Interviewer: The target is the YcgL domain-containing protein COC09_02890, from a Gammaproteobacteria bacterium.

Target sequence: MTTQTERTCEIYRCSYKEGMYLYIDKKDKLDDLPDALKKKIGQPELSMTLTITAETKLANANPKAILAALDTQGFYLQMPINPIDYMQEVNEQNYFLGKESG

Starting nanobody, numbered sequentially: QVQLQESGGGLVQAGGSLRLSCAASGGKVSDYIWGWFRQAPGKEREFVAASAGIRGKTYYADSVRGRFTISRDNAKNTVYLEMNSLKPEDTAVYYCAAVDILTLFSLSPEGYSFWGQGTQVTVSS

Folding the sequences together gives this model.
């Protein structure tokens, strides 16, 4: 017996970092998570409940990897792309806009 | 940092049973992935069993499946390896190992950060 073909998941936005999301099976409870994981995610806020299969289309996430992680570790932690690179891109855009107008 | 101490090893006749214990200190059992490994003389350390994830899902090497059971006791902060139907080829030093639960699960020794000192299990024919 291997990875389940579908799971109903709760997806939480995590306050520790913008763009961080926690996926857990709907049957599991946030209060029962290990202390190490609770520290890592900060204050979670439920974003949605979704049934995920290997064919589910997700922005910035691989459904097969999510299902595998839920089967083995019991959670999937989606990390932001790179907040430092994102902030640098925004600052560069603002800098160039200032130069064009000034 | 979690520190690990194995106990429960010894000499046993083939067909017998032993229970190994891995007492943890400086960290909670629930915050780690746990593994048991063994090393016979002249051989590389090999995977025996693991308990991973938030539900403690268990994994076993094919050579021990059905005979060995890994378990965790959060109240005693201890991980166990119950070994039944022991065979001479089970003779080895047994090590418990741990790694942060946030780490990607692995069956190889290099996937684990913390190790006990080992306990000898000898199975006579």
């Amino acid at each position: 017996m291997t990875t389940q073909t579908e799971r109903t998941c709760e997806i939480y936005r995590c306050s520790y970092k913008e763009g961080m999301y926690l996926y857990i099976d709907k049957k599991d409870k946030l209060d029962d998570l290990p202390d190490a994981l609770k520290k890592k995610i900060g204050q979670p806020e439920l974003s949605m409940t979704l049934t995920i299969t290997a064919e589910t289309k997700l922005a910035n996430a691989n459904p097969k990897a999510i299902l595998a992680a839920l089967d083995t570790q019991g959670f999937y932690l989606q990390m932001p792309i790179n907040p430092i690179d994102y902030m640098q891109e925004v600052n560069e855009q603002n800098y160039f806009l200032g130069k064009e107008s000034g | 940092q979690v520190q690990l101490q194995e106990s429960g090893g010894g000499l046993v006749q083939a067909g017998g049973s032993l229970r190994l214990s891995c007492a943890a200190s400086g960290g909670k059992v629930s915050d780690y992935i746990w593994g048991w490994f063994r090393q016979a003389p002249g051989k590389e350390r090999e995977f025996v069993a693991a308990s991973a994830g938030i539900r403690g899902k268990t994994y076993y090497a094919d050579s021990v499946r059905g005979r060995f059971t890994i378990s965790r006791d959060n109240a005693k902060n201890t991980v166990y390896l119950e070994m039944n139907s022991l065979k001479p080829e089970d003779t080895a030093v047994y090590y418990c190992a741990a790694v942060d639960i946030l780490t990607l699960f692995s069956l190889s020794p290099e996937g684990y950060s913390f190790w006990g000192q080992g306990t000898q299990v000898t199975v006579s024919s």

Designer: All structures and binding changes here are computed predictions, not measurements.

Interviewer: The first mutant changes the binder's Ser30 to Asn, Gly53 to Ala, Leu102 to Arg and Thr103 to Ile. Which way does affinity move?

Designer: Sharply downward, by prediction, and no reliable pose emerges. In the starting design, CDR3's Leu102 rests against the target's Leu37, Lys40 and Phe75, and Thr103 makes a backbone hydrogen bond to its Gln73. Arginine may suit that greasy, lysine-flanked patch poorly, but any of the substitutions could be responsible. The starting design remains the current lead.

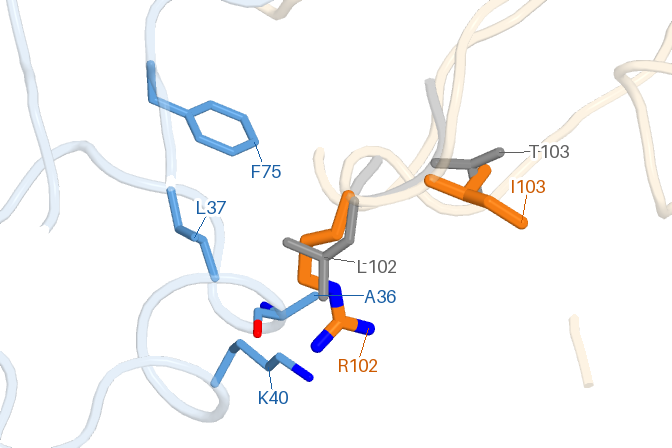
Leu102 to Arg and Thr103 to Ile on the earlier pose near target Leu37, Lys40 and Phe75, with old side chains gray, new ones orange and target residues blue. The close-ups each come from a single predicted structure, whose polar contacts are dashed; some don't hold up in repeat predictions, and the text doesn't count them.

Interviewer: Does Lys57 to Ser, in CDR2, improve binding?

Designer: No, predicted binding declines steeply, with no dependable placement. Lys57 forms a salt bridge with the target's Asp71. Serine is short and uncharged, so losing that pairing is the likely cause.

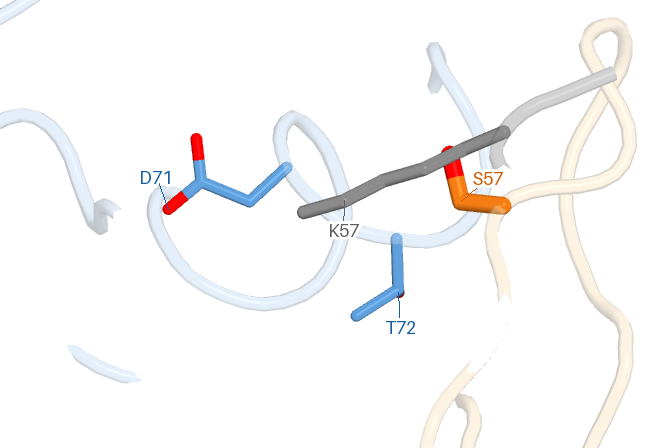
Lys57 to Ser beside target Asp71 and Thr72.

Interviewer: Would Arg55 to Leu outcompete the current lead?

Designer: No, it is expected to lose badly, and its pose is uncertain. Arg55, in CDR2, makes a salt bridge with the target's Asp28 but also sits near the like charge of its Arg7. Leucine removes that repulsion, yet offers the aspartate no polar partner.

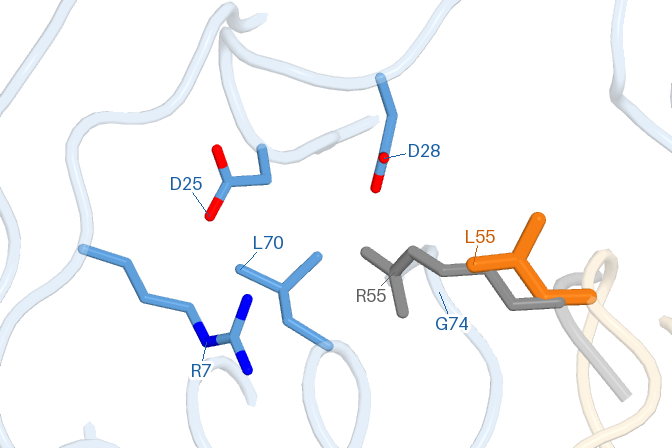
Arg55 to Leu near target Arg7 and Asp28.

Interviewer: And which direction for Arg55 to His?

Designer: Upward; predicted affinity rises greatly. His55 hydrogen-bonds to the target's Asp28 and, being mostly neutral, avoids the repulsion from Arg7. Taken with the leucine result, this suggests the site favors a hydrogen-bond partner without a full positive charge. This becomes the current lead.

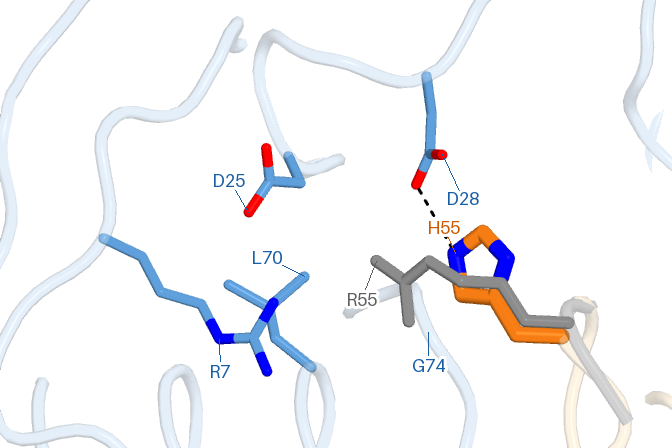
Arg55 to His near target Arg7 and Asp28.

Interviewer: Is binding better with Asp31 to Asn and Leu104 to Ala?

Designer: No, predicted binding is on a par, so neither is kept. In CDR1, Asn31 preserves the hydrogen bonds to the backbone of the target's Asp35 and Ala36 while removing a like charge near Asp35. Ala104 gives up most of leucine's contact with the target's Gln73, while binder Thr103 regains its backbone hydrogen bond there. These effects may cancel, or each may be small.

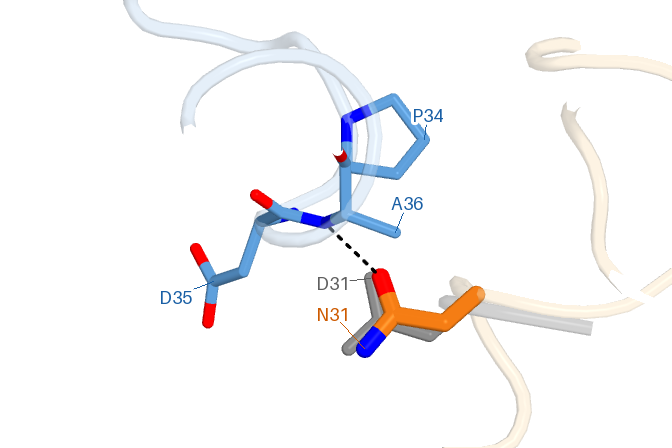
Asp31 to Asn beside target Pro34, Asp35 and Ala36.

Interviewer: Would Ala52 to Ile, Ile54 to Val, Leu102 to Asn and Thr103 to Ser together beat the current lead?

Designer: No, the prediction is a heavy loss, without a trustworthy pose. Ile54 normally nestles against the target's Pro34, Gly74 and Phe75, and Leu102 covers the neighboring patch. Shrinking one and making the other polar could weaken both hydrophobic contacts, though the blame can't be assigned.

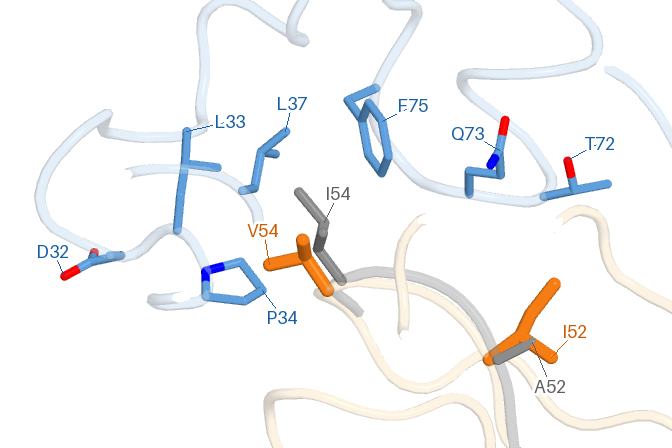
Ile54 to Val and Ala52 to Ile on the earlier pose, near target Pro34, Thr72 and Phe75.

Interviewer: Where do Ile54 to Tyr and Lys57 to His take affinity?

Designer: Far downward, as modelled, leaving no convincing complex. Tyrosine may be too bulky for isoleucine's place by the target's Pro34 and Phe75, and histidine is a poor replacement in the salt bridge to its Asp71. Either could suffice.

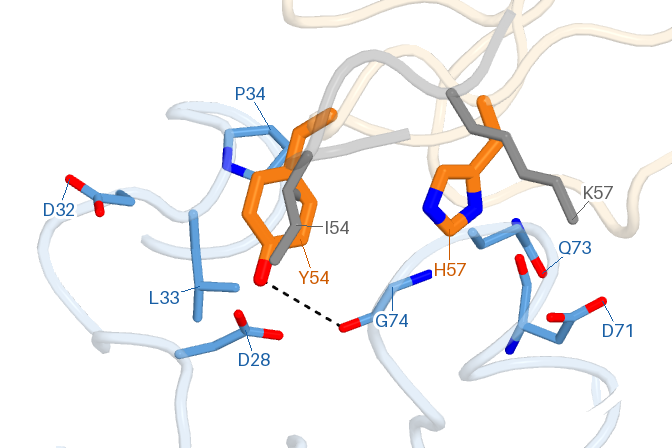
Ile54 to Tyr and Lys57 to His near target Pro34, Asp71 and Gly74.

Interviewer: Do Asp31 to Ser, Ala52 to Tyr, His55 to Val and Tyr59 to His improve binding?

Designer: No, predicted binding falls a long way, and the placement is unreliable. Valine cannot keep His55's hydrogen bond to the target's Asp28, echoing leucine there. But serine may also miss Asp31's backbone partners, and the other two substitutions alter light contacts with the target's Thr72, so the cause stays open.

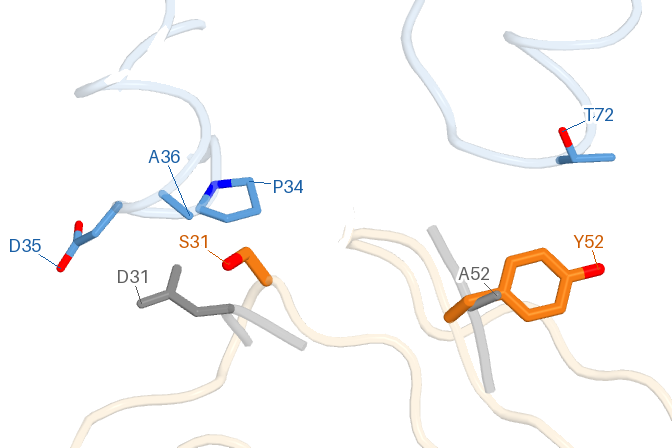
Asp31 to Ser and Ala52 to Tyr on the earlier pose, near target Asp35, Ala36 and Thr72.

Interviewer: Would Asp31 to Glu outcompete the current lead?

Designer: Plausibly not; the predictions look evenly matched. Glu31 keeps the hydrogen bonds to the target backbone and the like charge near Asp35, while its packing moves from Ala36 to Pro34 and Asp35. Binder Leu102 now touches Ala36. Those backbone bonds seem to matter more than side-chain length, and Asp31 stays.

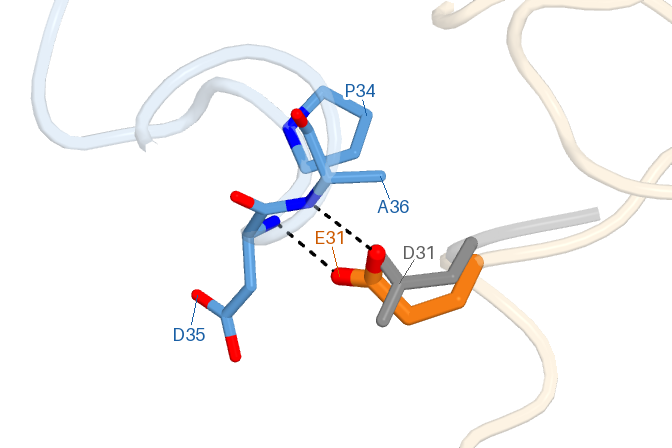
Asp31 to Glu beside target Pro34, Asp35 and Ala36.

Interviewer: Which direction for Ile54 to Leu?

Designer: Steeply downward in predicted affinity. Leucine still touches the target's Pro34, Gly74 and Phe75, adds Leu33, and keeps the main-chain hydrogen bond with Gln73. The contacts don't explain the drop; isoleucine's particular shape may matter.

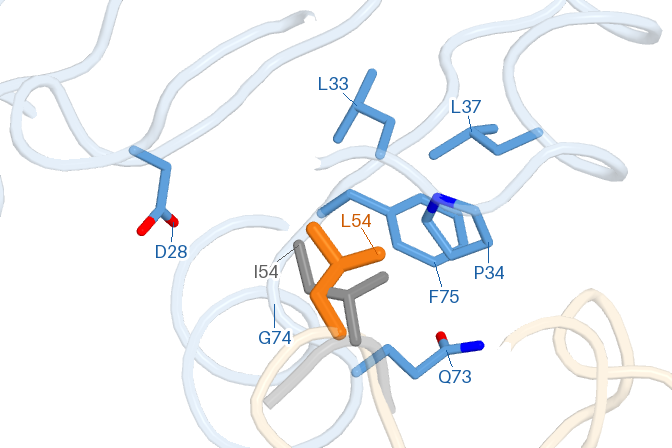
Ile54 to Leu among target Leu33, Pro34, Gly74 and Phe75.

Interviewer: Is binding improved by Ile33 to Asn with Ala52 to Ile?

Designer: Yes, predicted binding improves, and this becomes the current lead. Asn33, in CDR1, grazes the target's Gln73, where isoleucine had no steady contact. Ile52, in CDR2, brushes Gln73 as well as Thr72. Binder Lys57 gains a hydrogen bond to the target's Asp71 backbone, and binder Phe105 settles against Thr72. The benefit may be indirect, through loop positioning, and neither substitution can take sole credit.

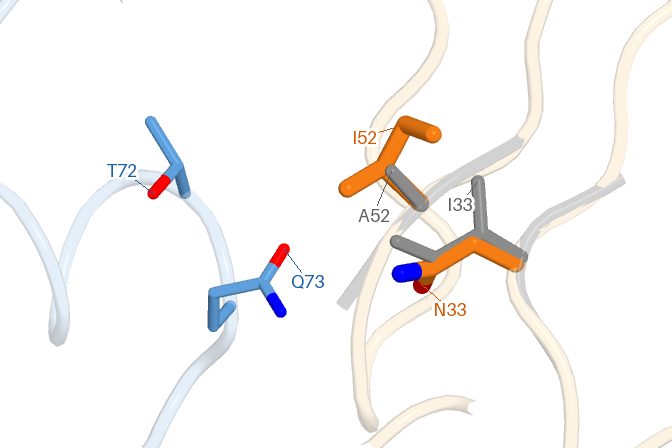
Ala52 to Ile and Ile33 to Asn near target Thr72 and Gln73, with the old binder overlaid on the new pose.

Interviewer: Would Thr58 to Ser, Thr103 to Glu, Leu104 to Arg and Phe105 to Pro beat that?

Designer: Yes, they are predicted to, and all are carried forward. Leu104 only skimmed the target's Gln73, whereas Arg104 reaches a target helix, forming a salt bridge with Glu92 and a hydrogen bond with Gln88. Pro105 trades contact with the target's Thr72 for Gln73 and Phe96, and binder Tyr59 also meets Phe96. Ser58 touches the target only lightly, and Glu103 loses threonine's backbone hydrogen bond. Broader coverage of that helix plausibly helps, though no substitution is isolated.

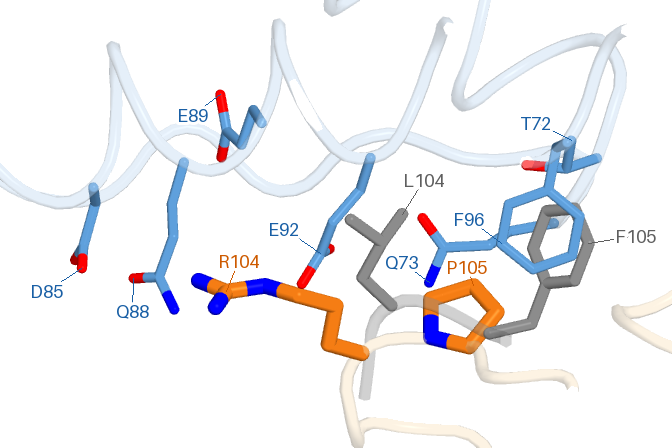
Phe105 to Pro and Leu104 to Arg near target Gln73, Gln88, Glu92 and Phe96.

Interviewer: How does affinity shift with Ile52 to Val, Ile54 to Val, Tyr59 to Phe and Ser108 to Val?

Designer: Downward, in the prediction. Val54 retains isoleucine's partners, while Val52 and Val108 gain packing on the target's Gln73 and Gly98, respectively. However, Phe59 exchanges the target's Lys99 and Glu100 for Thr72, and binder Arg104 loses its salt bridge to Glu92. Those losses may outweigh the gains.

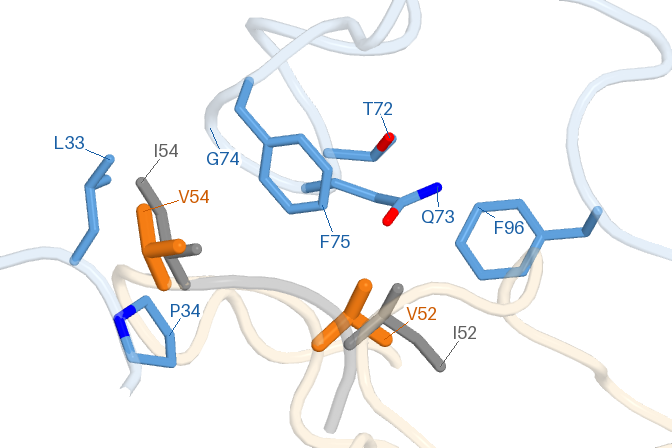
Ile54 to Val and Ile52 to Val near target Pro34, Gln73 and Phe75.

Interviewer: Does Gly53 to Leu with Tyr59 to Phe bind better?

Designer: No, predicted binding is much weaker, with no credible pose. Gly53 lies close to the target's Thr72 and Gln73, where leucine could crowd the interface or distort CDR2. Tyr59 lies against the target's Phe96, Lys99 and Glu100. Phe59 still allowed a pose in the previous mutant, which casts suspicion on Leu53 without proving it.

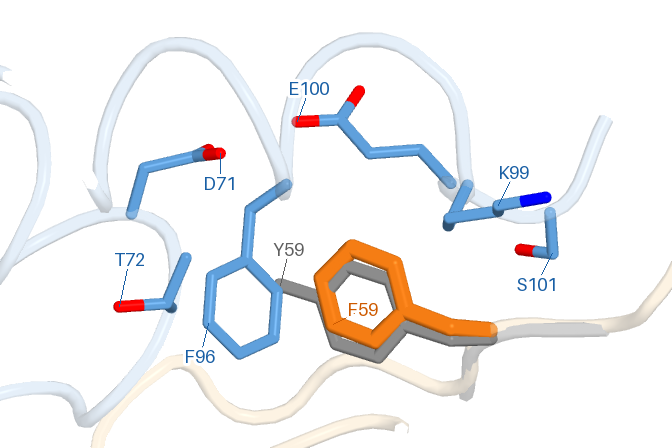
Tyr59 to Phe on the earlier pose, near target Phe96, Lys99 and Glu100.

Interviewer: Would Ile54 to Thr with Pro105 to Trp outcompete the current lead?

Designer: No, it is expected to lose by a wide margin. Thr54 adds a hydrogen bond to the target's Gln73 backbone but loses Gly74. Trp105 meets the target's Gly98 instead of Gln73 and Phe96. The pose shifts, and binder Tyr59 and Leu107 also leave Phe96. The extra bond apparently cannot make up for so much lost packing.

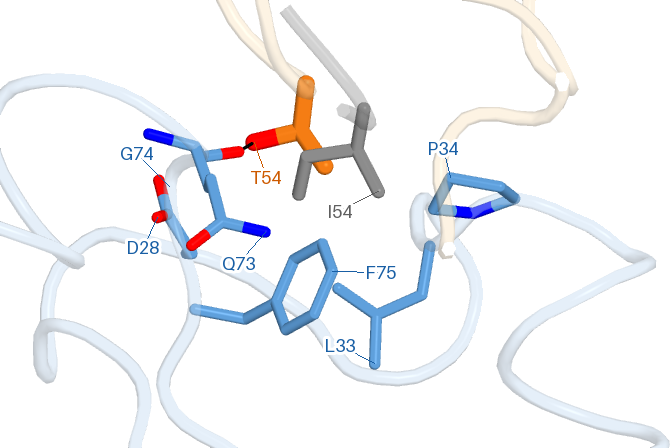
Ile54 to Thr near target Pro34, Gln73, Gly74 and Phe75.

Interviewer: Which way with Ile54 to Phe and Leu107 to Asp?

Designer: Downward; predicted affinity drops. Phe54 keeps the target's Pro34 but leaves Gly74 and Phe75 for Asp28, Asp32 and Leu33. In CDR3, Asp107 gains a salt bridge with the target's Lys99 but abandons leucine's contacts with Tyr95 and Phe96. Both give up packing on aromatic residues, which may explain the decline.

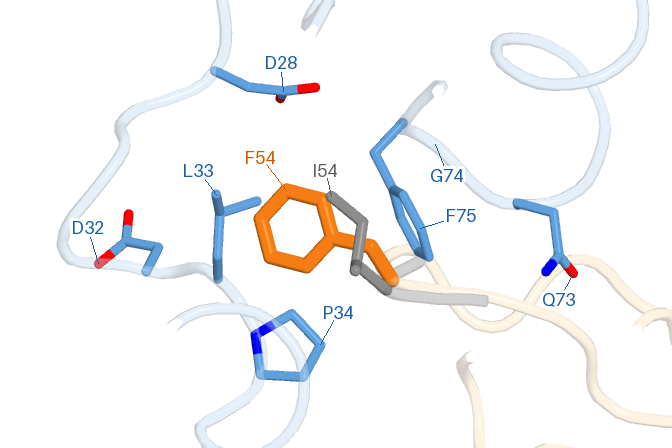
Ile54 to Phe among target Asp28, Asp32, Leu33, Pro34 and Phe75.

Interviewer: Is binding improved by Ile52 to Ala, Ser58 to Pro, Arg104 to Glu and Leu107 to Val?

Designer: No, predicted binding declines. Glu104 loses arginine's bonds to the target's Gln88 and Glu92, and would carry the same charge as Glu92. Val107 no longer reaches the target's Tyr95, Phe96 and Lys99, while Ala52 and Pro58 make little or no contact. The pose moves, pulling binder Tyr59 and Pro105 off Phe96. Several of these losses probably contribute.

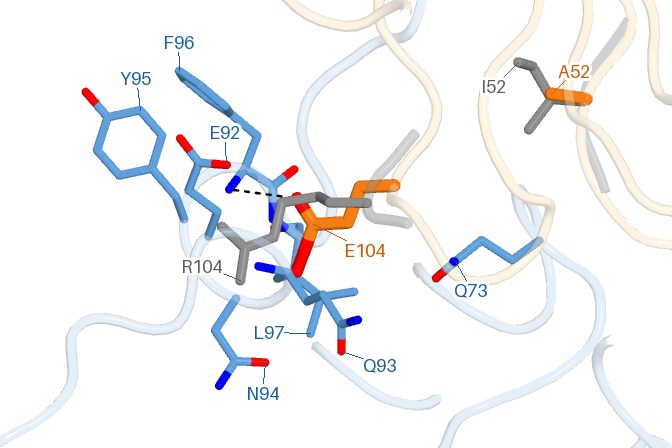
Arg104 to Glu and Ile52 to Ala, with target Gln73, Glu92 and Phe96 drawn and the old binder overlaid on the new pose.

Interviewer: Which design comes out best overall?

Designer: The one carrying Ile33 to Asn, Ala52 to Ile, Arg55 to His, Thr58 to Ser, Thr103 to Glu, Leu104 to Arg and Phe105 to Pro. It is predicted to bind far better than the start, with a confidently modelled interface.

Its sequence: QVQLQESGGGLVQAGGSLRLSCAASGGKVSDYNWGWFRQAPGKEREFVAASIGIHGKSYYADSVRGRFTISRDNAKNTVYLEMNSLKPEDTAVYYCAAVDILERPSLSPEGYSFWGQGTQVTVSS

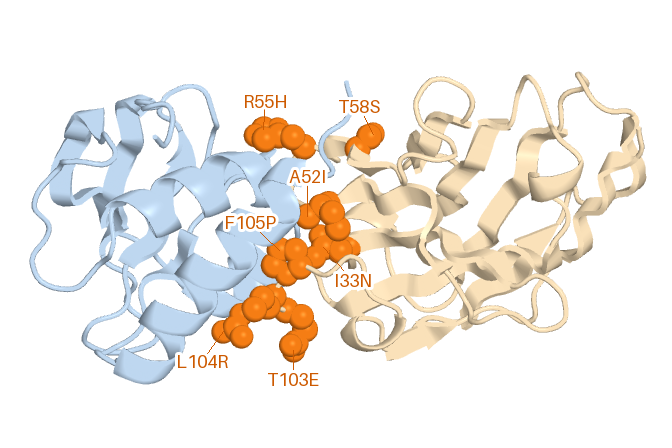
The final complex, with the target pale blue, the binder pale orange and side chains that differ from the start as orange spheres.

Interviewer: What does this target want from a binder?

Designer: The predictions favor hydrophobic cover on two patches. Binder Ile54 and Leu102 cover the target's Pro34, Leu37 and Phe75, while binder Tyr59, Pro105 and Leu107 gather around its Phe96. Around these, they favor matched polar partners: histidine at 55 for the target's Asp28, lysine at 57 for its Asp71 and Glu100, and arginine at 104 for its Gln88 and Glu92. Binder Lys28 pairs with the target's Asp35, and framework Tyr60 and Arg65 bond to the backbone of its Lys99 and Glu100, though none of these was varied. Position 31 appears to accept Asp, Asn or Glu, all of which reach the target backbone.

The predictions argue against replacing Ile54, even with leucine, putting a hydrophobic residue or arginine at 55, or losing the lysine at 57. Less certainly, since those substitutions came in groups, they discourage enlarging Gly53, making Leu102 polar, reversing the charge at 104, or loosening the packing around the target's Phe96.